Student: The target is a membrane lipoprotein lipid attachment site-containing protein from Bacillaceae.

Target sequence: MKRFLVGAILLLILSGCQSYETMSLLDESVETVNVSESQGRGDMNQEILHSFNKEKELKFWERAITNARLQSGGEALDNPDYDVMVEYKAEDAARLPTHAIHLWLGKEGEKSYFMYIEGDGVYETSAKVTKEMREYLLSGE

Starting minibinder: NLEEAFFKFNAVFPYKFQKIMKKYNIPKEKRKAFRKAMVKFLKEIEKGIENGEITDEKEVKEYMEKFLKELEEEAKELSQ

Backbone model:
């Protein structure tokens, strides 16, 4: 009875774990994050606007992307503002493909949104992340 | 054109790969083998395009879809 009850509790924990889904990247080291102006959903603009390769920059983009939470209600989104291309480090001469993401960059004090190039889920960031992305993408204008 | 179509499919693969890995709850240590298989497949397609063995965008799409189906079948078997 005692061991059966513990097994039942574990099953309930596993079946009841309906946490927020976050956006994910490959479990590999990121080498570069390239950002371009988006020209619509379903493609990636190859005319790079910003290229980030410094450790602090890469850690920021990884955190911004992987902490973005799947939105439960549909937000009506127009065309993306930016295309974000995550390029991974080669391992053993093998090259991983690019992770392609659309970005809707909010105004100051607003949230921002990510979407995989062919996904239908919208992933939401905080206003704090919006401010940081704006500093990376818009500062010096 | 054929190279542009290959790039578009290459850009979609990480999303579809991650979706399969999550669907079948594949352990992190086993995902590396699937990623290496994916990279090897993409290199073979690229080589076939360069060698003129693959000349049609439809062929690229069919090869990519077939590989993803096989990847999902392997992931399903491992999830047992």
């Amino acid at each position: 009875m005692k061991r059966f009850l513990v097994g039942a509790i574990l099953l309930l924990i596993l079946s009841g774990c309906q946490s927020y889904e976050t956006m994910s990247l490959l479990d590999e080291s990121v080498e570069t994050v390239n950002v371009s102006e988006s020209q619509g959903r379903g493609d990636m603009n190859q005319e790079i606007l910003h290229s980030f390769n410094k450790e602090k920059e890469l850690k920021f983009w990884e955190r911004a992307i992987t902490n973005a939470r799947l939105q439960s209600g549909g937000e009506a989104l127009d065309n993306p503002d930016y295309d974000v291309m995550v390029e991974y480090k080669a391992e053993d001469a093998a090259r991983l493909p690019t992770h392609a993401i659309h970005l809707w960059l909010g105004k100051e004090g607003e949230k921002s949104y990510f979407m995989y190039i062919e996904g239908d889920g919208v992933y939401e960031t905080s206003a704090k992340v919006t401010k940081e992305m704006r500093e990376y993408l818009l500062s010096g204008e | 054109n054929l190279e542009e179509a290959f790039f578009k499919f290459n850009a979609v693969f990480p999303y579809k790969f991650q979706k399969i890995m999550k669907k079948y709850n594949i352990p992190k240590e086993k995902r590396k083998a699937f990623r290496k298989a994916m990279v090897k497949f993409l290199k073979e397609i690229e080589k076939g395009i360069e060698n003129g063995e693959i000349t049609d965008e439809k062929e690229v799409k069919e090869y990519m879809e077939k590989f993803l189906k096989e990847l999902e079948e392997e992931a399903k078997e491992l999830s047992q």

All structures and binding effects here come from computation rather than experiment.

The first trial makes Phe7Glu and Lys36Arg in the binder. Phe7, in helix 1, rests against target Met44 and Gln46, while Lys36, in helix 2, has no stable partner. What happens?

Tutor: Computed binding goes down, and the binder's placement becomes uncertain. Losing aromatic packing against methionine is a plausible cause. The start remains the running best.

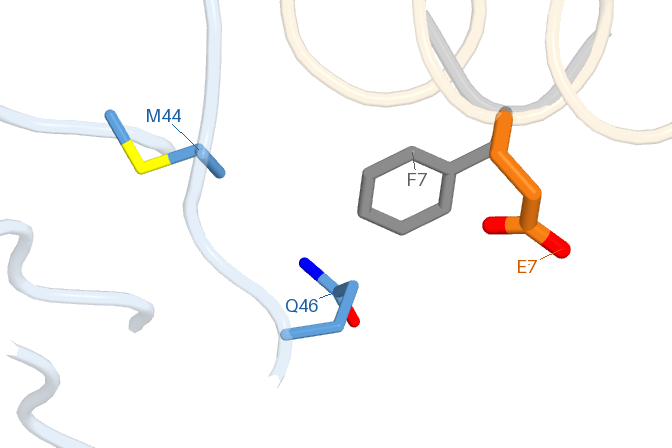
Phe7Glu is overlaid on the earlier pose, with the old side chain gray, the new one orange, and target Met44 and Gln46 blue. These views use one predicted model apiece and draw its polar contacts as dashes; some don't hold up in repeat predictions, and the text doesn't count them.

Student: What about Tyr15Leu with Arg35Glu? Binder Tyr15 touches target Tyr116, Glu118 and Gly119, and binder Arg35 forms a salt bridge with target Glu28.

Tutor: Predicted binding is about the same, so neither is kept. The pose is too uncertain to show whether either original side chain is dispensable.

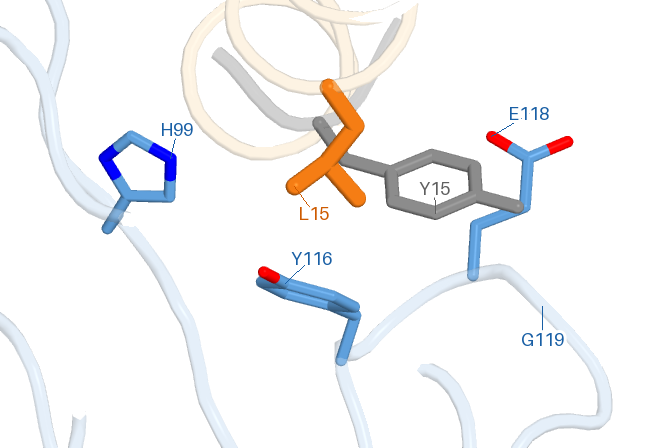
Tyr15Leu is shown with target His99, Tyr116, Glu118 and Gly119.

Student: And Phe17Met with Gln18Lys? Both original residues touch target Leu26, and Gln18 also hydrogen-bonds to the backbone of target Leu25.

Tutor: The pair is predicted to impair binding. No reliable pose emerges, though a charged lysine may suit those leucines poorly.

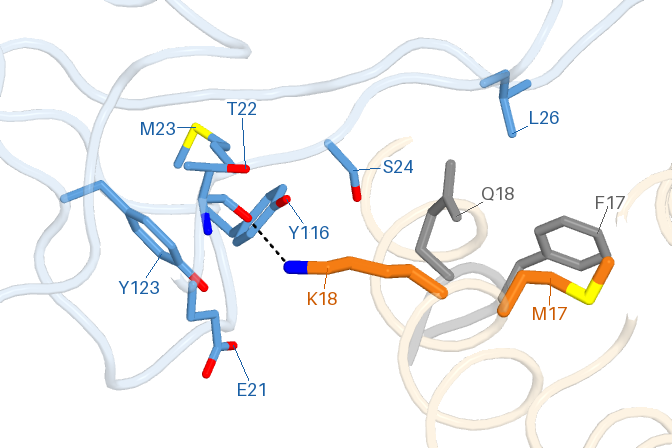
Phe17Met and Gln18Lys appear with target residues including Ser24, Leu26 and Tyr116.

Student: Gln18Glu changes that same glutamine, alongside Ala37Lys, away from the interface. How does that fare?

Tutor: Computed binding is essentially unchanged, and the start stays. Binder Glu18 touches target Ser24 without the old hydrogen bond. A new salt bridge from binder Lys8 to target Asp43 may compensate.

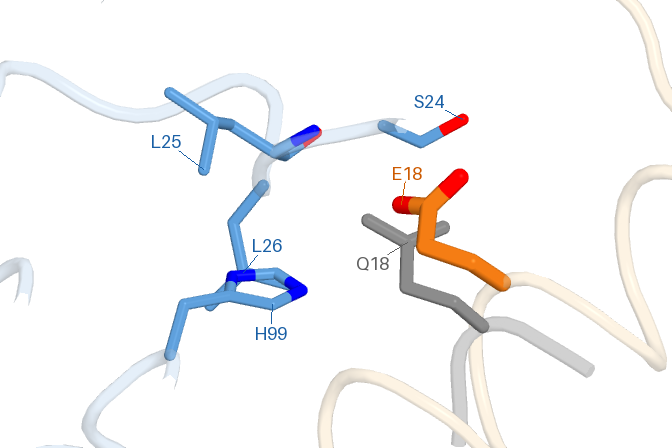
Gln18Glu is shown with target Ser24, Leu25, Leu26 and His99.

Student: In helix 2, Lys28 touches target Asp27, and Val39 meets target Ala94 and Leu96. What do Lys28Ser and Val39Asn do?

Tutor: They leave predicted binding roughly level and are not kept. Without a dependable pose, the contacts cannot say why.

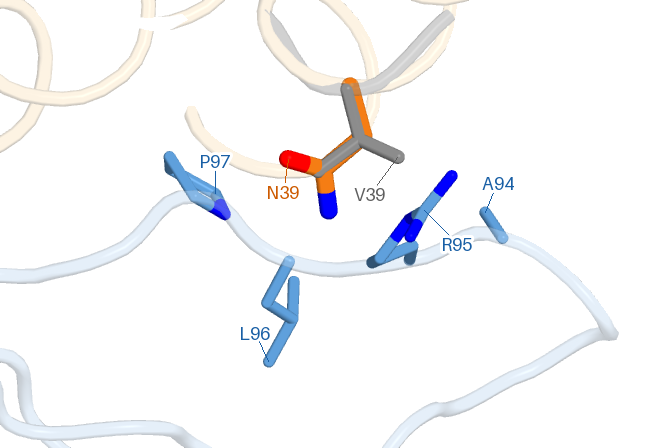
Val39Asn appears beside target Ala94, Arg95, Leu96 and Pro97.

Student: Next come Ala11Leu and Gln18Met. Binder Ala11 only grazes target Thr98, Ala100 and Ile117, while Gln18 has its backbone hydrogen bond.

Tutor: Computed binding goes up sharply, making this the running best. Leu11 packs against all three residues and target Met44, and Met18 lies against target Ser24 and Leu26. Binder Lys22 gains a hydrogen bond to target Thr22, and binder Arg31 and Arg35 gain polar contacts with target Asp27. Better filling of nonpolar surface probably helps, though the trial does not separate the mutations.

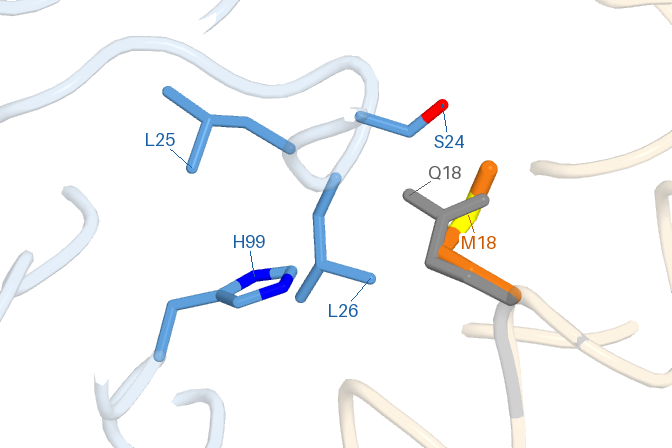
Gln18Met is shown with target Ser24, Leu25, Leu26 and His99.

Student: On that design, what about Arg31Asn and Arg35Ile? Both arginines pair with target Asp27, and Arg35 also engages target Leu26 and Glu28.

Tutor: Predicted binding is weaker. Asn31 hardly reaches Asp27, and Ile35 touches only Glu28. This acidic loop seems to favor long, positive side chains.

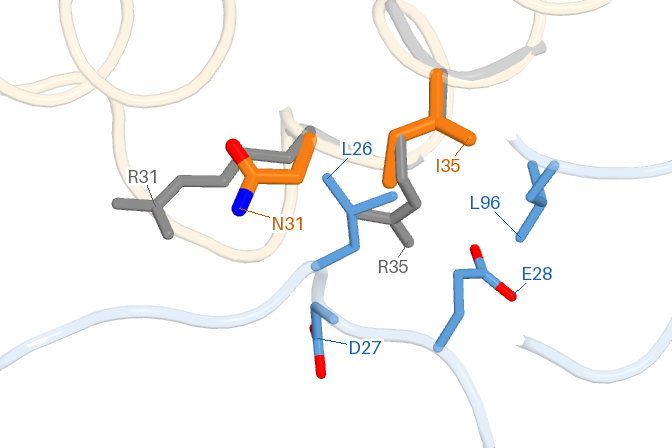
Arg31Asn and Arg35Ile appear with target Leu26, Asp27, Glu28 and Leu96.

Student: And Leu11His with Phe17Trp? Leu11 sits among target Met44, Thr98, Ala100 and Ile117, and Phe17 leans on target Leu26.

Tutor: They are predicted to diminish binding greatly. His11 keeps those neighbors and adds target Met85, and Trp17 still meets Leu26. Binder Arg35 gains a bridge to target Glu91 but loses Leu26 and its backbone hydrogen bond. Histidine may be too polar here, or tryptophan too bulky.

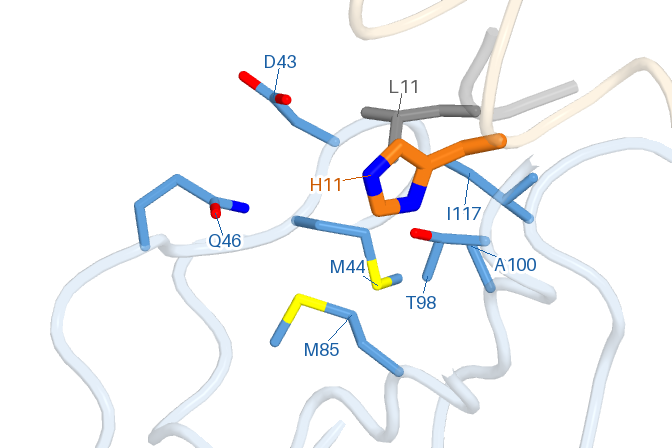
Leu11His is shown among target residues including Met44, Met85, Thr98 and Ile117.

Student: What of Lys28Tyr and Leu42Met, where the originals touch target Asp27 and Pro97, respectively?

Tutor: Computed binding drops. Both partners are retained, and binder Asn10 gains hydrogen bonds to target Thr98, while binder Arg35 leaves target Leu26. The contacts give no clear explanation.

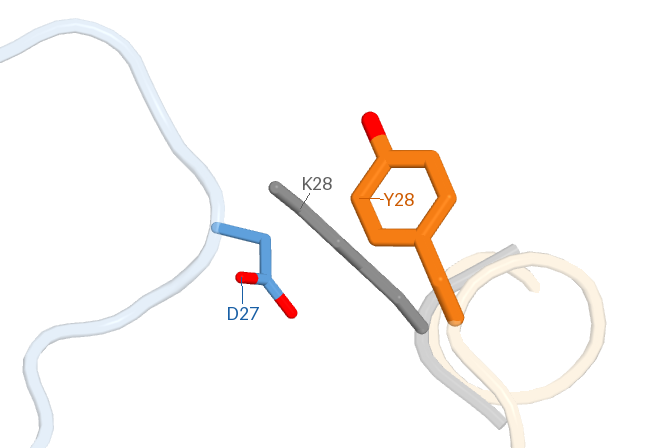
Lys28Tyr appears beside target Asp27.

Student: Leu11Met changes the leucine by target Met44 and Ile117, and Lys28Asp changes the lysine by target Asp27. What follows?

Tutor: Binding is predicted to weaken. Met11 reaches target Met85 but loses Ile117, and Asp28 puts a negative charge beside Asp27. Either the fit or the repulsion could be responsible.

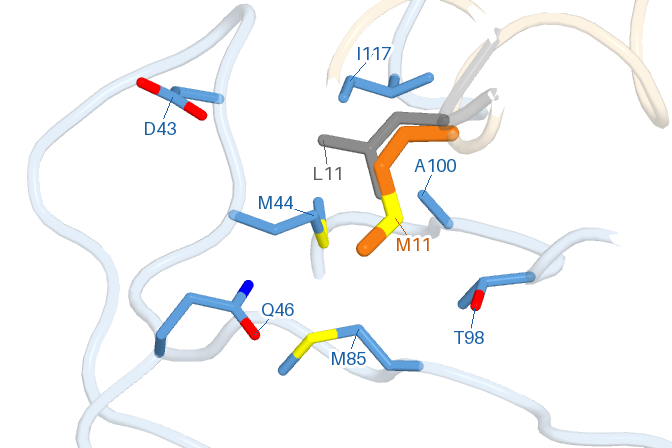
Leu11Met is shown among target residues including Met44, Met85 and Ile117.

Student: How about Phe13Tyr with Lys22Met? Phe13 brushes target Pro97, and Lys22 hydrogen-bonds to target Ser24 and the Thr22 backbone.

Tutor: This is predicted to impair binding. Tyr13 has no lasting contact, and Met22 only skims Ser24. Methionine cannot replace lysine's hydrogen bonds, which may explain the loss.

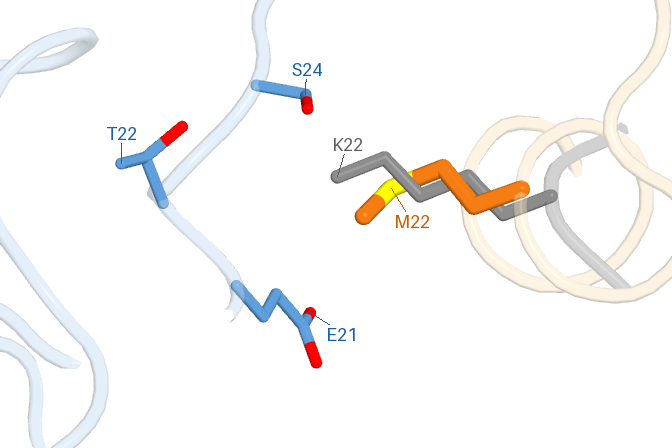
Lys22Met appears with target Glu21, Thr22 and Ser24.

Student: Leu11Met now comes with Met18Gln, replacing the methionine that lies against target Ser24 and Leu26. What is the result?

Tutor: Predicted binding is much weaker. Met11 again trades target Ile117 for Met85, and Gln18 makes only glancing contacts. The loss exceeds that of the earlier Leu11Met trial, suggesting that Met18 matters.

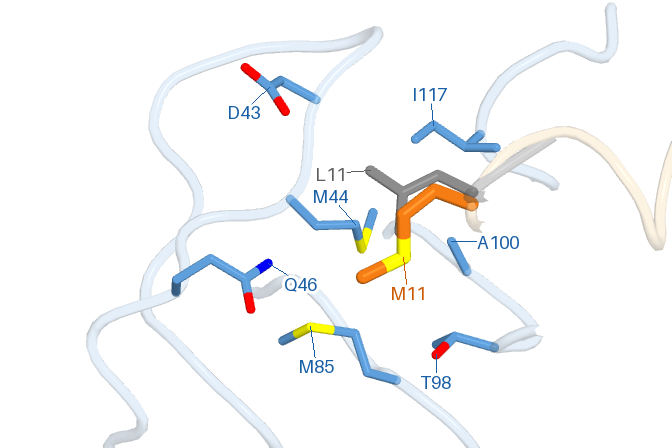
Leu11Met is drawn with target residues including Met85, Thr98, Ala100 and Ile117.

Student: And Phe13Met with Glu72Asp? Phe13 brushes target Pro97, while Glu72, in helix 3, has no steady partner on the target.

Tutor: The pair is predicted to boost binding greatly and joins the running best. Met13 still only grazes Pro97, and Asp72 stays off the interface, so their own contacts do not explain it. The effect may be indirect: binder Lys32 now bridges to target Glu91, and binder Arg35 reaches target Leu96.

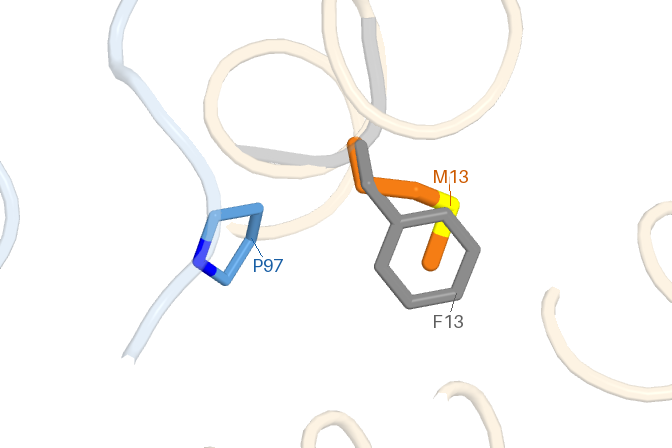
Phe13Met is shown beside target Pro97.

Student: In this design, binder Lys16 and Arg31 form salt bridges with target Glu118 and Asp27, respectively. What do Lys16Met and Arg31Pro do?

Tutor: Computed binding falls steeply. Both bridges vanish, as does the one to target Glu91. Lost charge pairing probably hurts, and proline may also distort helix 2.

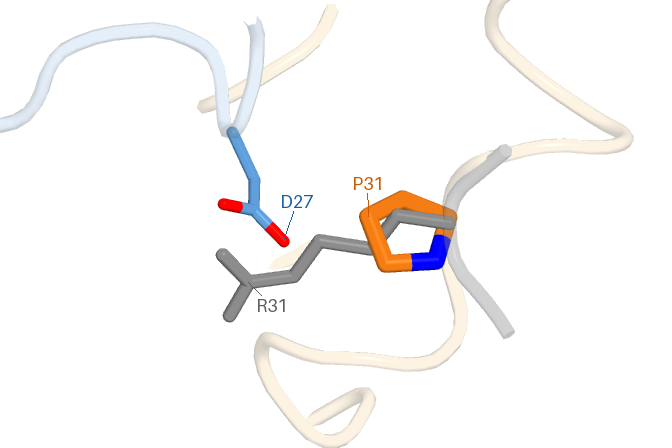
Arg31Pro appears beside target Asp27.

Student: What about Tyr15His and Met18Lys? Tyr15 rests on target Tyr116 and Glu118, and Met18 on target Ser24 and Leu26.

Tutor: Predicted binding is far weaker, with no trustworthy pose. A smaller ring and a charge beside Leu26 might both cost packing.

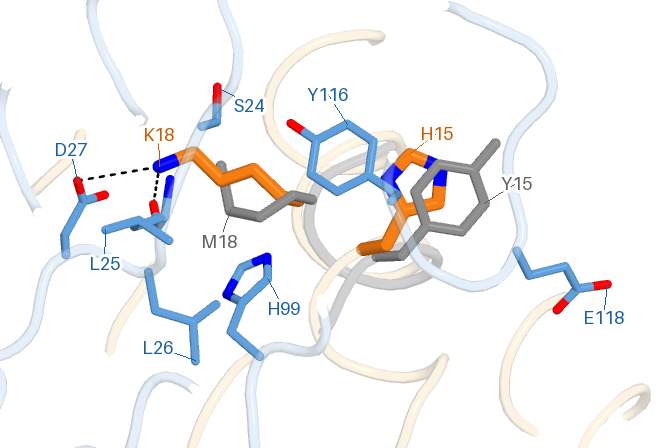
Tyr15His and Met18Lys are shown with target residues including Ser24, Leu26, Tyr116 and Glu118.

Student: And Lys28Tyr with Arg35Gly? Lys28 touches target Asp27, while Arg35 spans target Leu26, Asp27, Glu28 and Leu96.

Tutor: Computed binding goes down a long way. Tyr28 still meets Asp27, but Gly35 holds nothing. Removing arginine's packing, hydrogen bond and salt bridge likely contributes, and glycine tends to loosen helices.

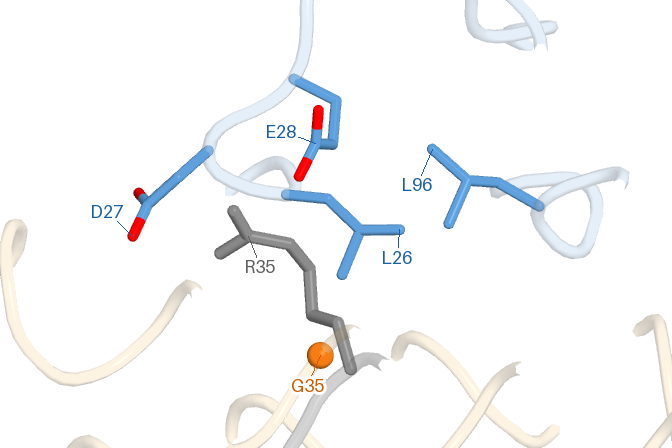
Arg35Gly appears with target Leu26, Asp27, Glu28 and Leu96.

Student: How do Pro14Thr and Met38Phe fare? Both originals touch target Pro97, and Pro14 also meets target Leu26 and His99.

Tutor: They are predicted to impair binding severely. Those contacts persist, and Thr14 adds a hydrogen bond to the backbone of target Thr98, but binder Lys16 and Lys32 lose their salt bridges. The new shapes may shift how the helices sit.

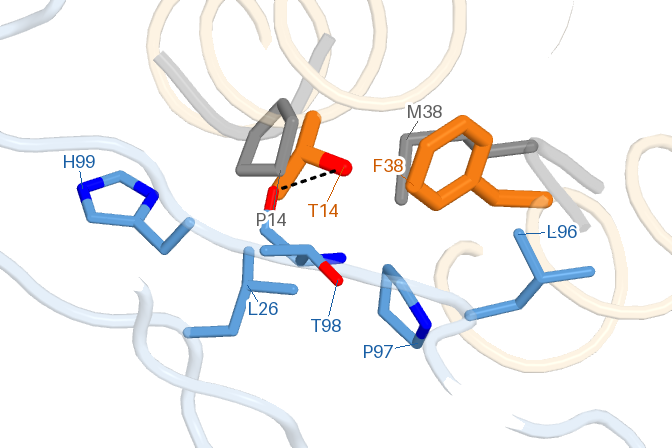
Pro14Thr and Met38Phe are shown with target Leu26, Leu96, Pro97, Thr98 and His99.

Student: What about Leu11Ile with Lys43Ala? Leu11 contacts target Met44, Thr98, Ala100 and Ile117, and Lys43 just skims target Ala93.

Tutor: Predicted binding is stronger, giving a new running best. Ile11 trades Ala100 for target Asp43, and Ala43 has no stable contact. Binder Phe7 gains target Met44, and binder Asn10 gains target Pro97 and a hydrogen bond to the Thr98 backbone, although some contacts with target Thr22, Ser24 and Asp27 go. Isoleucine's branching may seat helix 1 better.

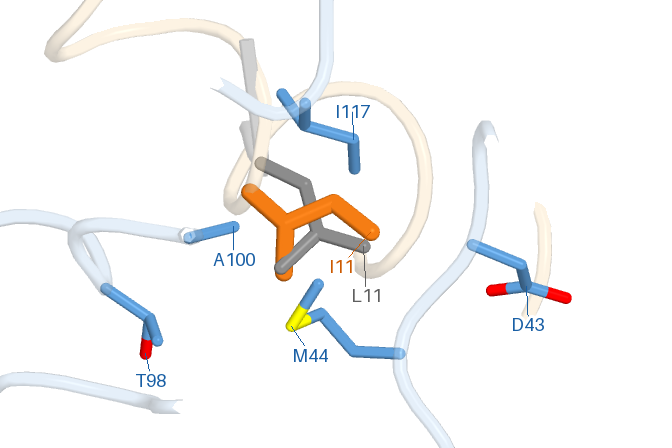
Leu11Ile appears with target Asp43, Met44, Thr98, Ala100 and Ile117.

Student: Asn10Asp and Ile11Leu then change those two binder neighbors of target Thr98. What happens?

Tutor: Computed binding goes down. Asp10 bridges to target Arg95 but lacks the backbone hydrogen bond, and Leu11 resumes its former contacts. Binder Phe7 loses target Met44, and the restored contacts with target Thr22, Ser24 and Asp27 apparently do not compensate.

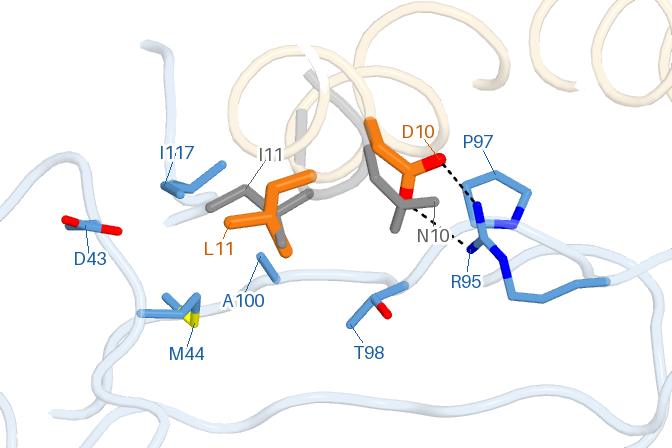
Asn10Asp and Ile11Leu are shown with target residues including Met44, Arg95, Pro97 and Thr98.

Student: Which design is best overall?

Tutor: The one carrying Ala11Ile, Phe13Met, Gln18Met, Lys43Ala and Glu72Asp. Its predicted binding is far stronger than the start's, and its interface is modelled with confidence.

Final sequence: NLEEAFFKFNIVMPYKFMKIMKKYNIPKEKRKAFRKAMVKFLAEIEKGIENGEITDEKEVKEYMEKFLKELDEEAKELSQ

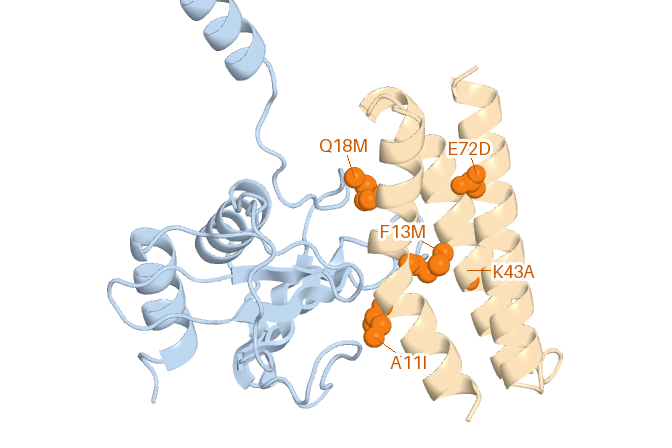
The final complex shows the target in pale blue and the binder in pale orange, with side chains that differ from the start as orange spheres.

Student: So what does this target want from a binder?

Tutor: The predictions favor a nonpolar center edged with positive charges, though paired mutations make individual preferences inferences. On binder helix 1, they favor isoleucine or leucine at 11 against target Met44, Thr98 and Ile117. Binder Pro14, Phe17 and Met18 cover target Leu26, with aromatic Phe7 and Tyr15 alongside, and binder Met13, Met38, Val39 and Leu42 gather around target Leu96 and Pro97.

At the edges, binder Lys8, Lys16, Lys32 and Arg35 pair with target Asp43, Glu118, Glu91 and Glu28, respectively, while binder Asn10 and Lys22 supply hydrogen bonds.

The predictions disfavor designs with histidine or methionine at 11, lysine at 18, proline at 31 or glycine at 35, and generally those that give up charge pairs, even when new contacts appear elsewhere.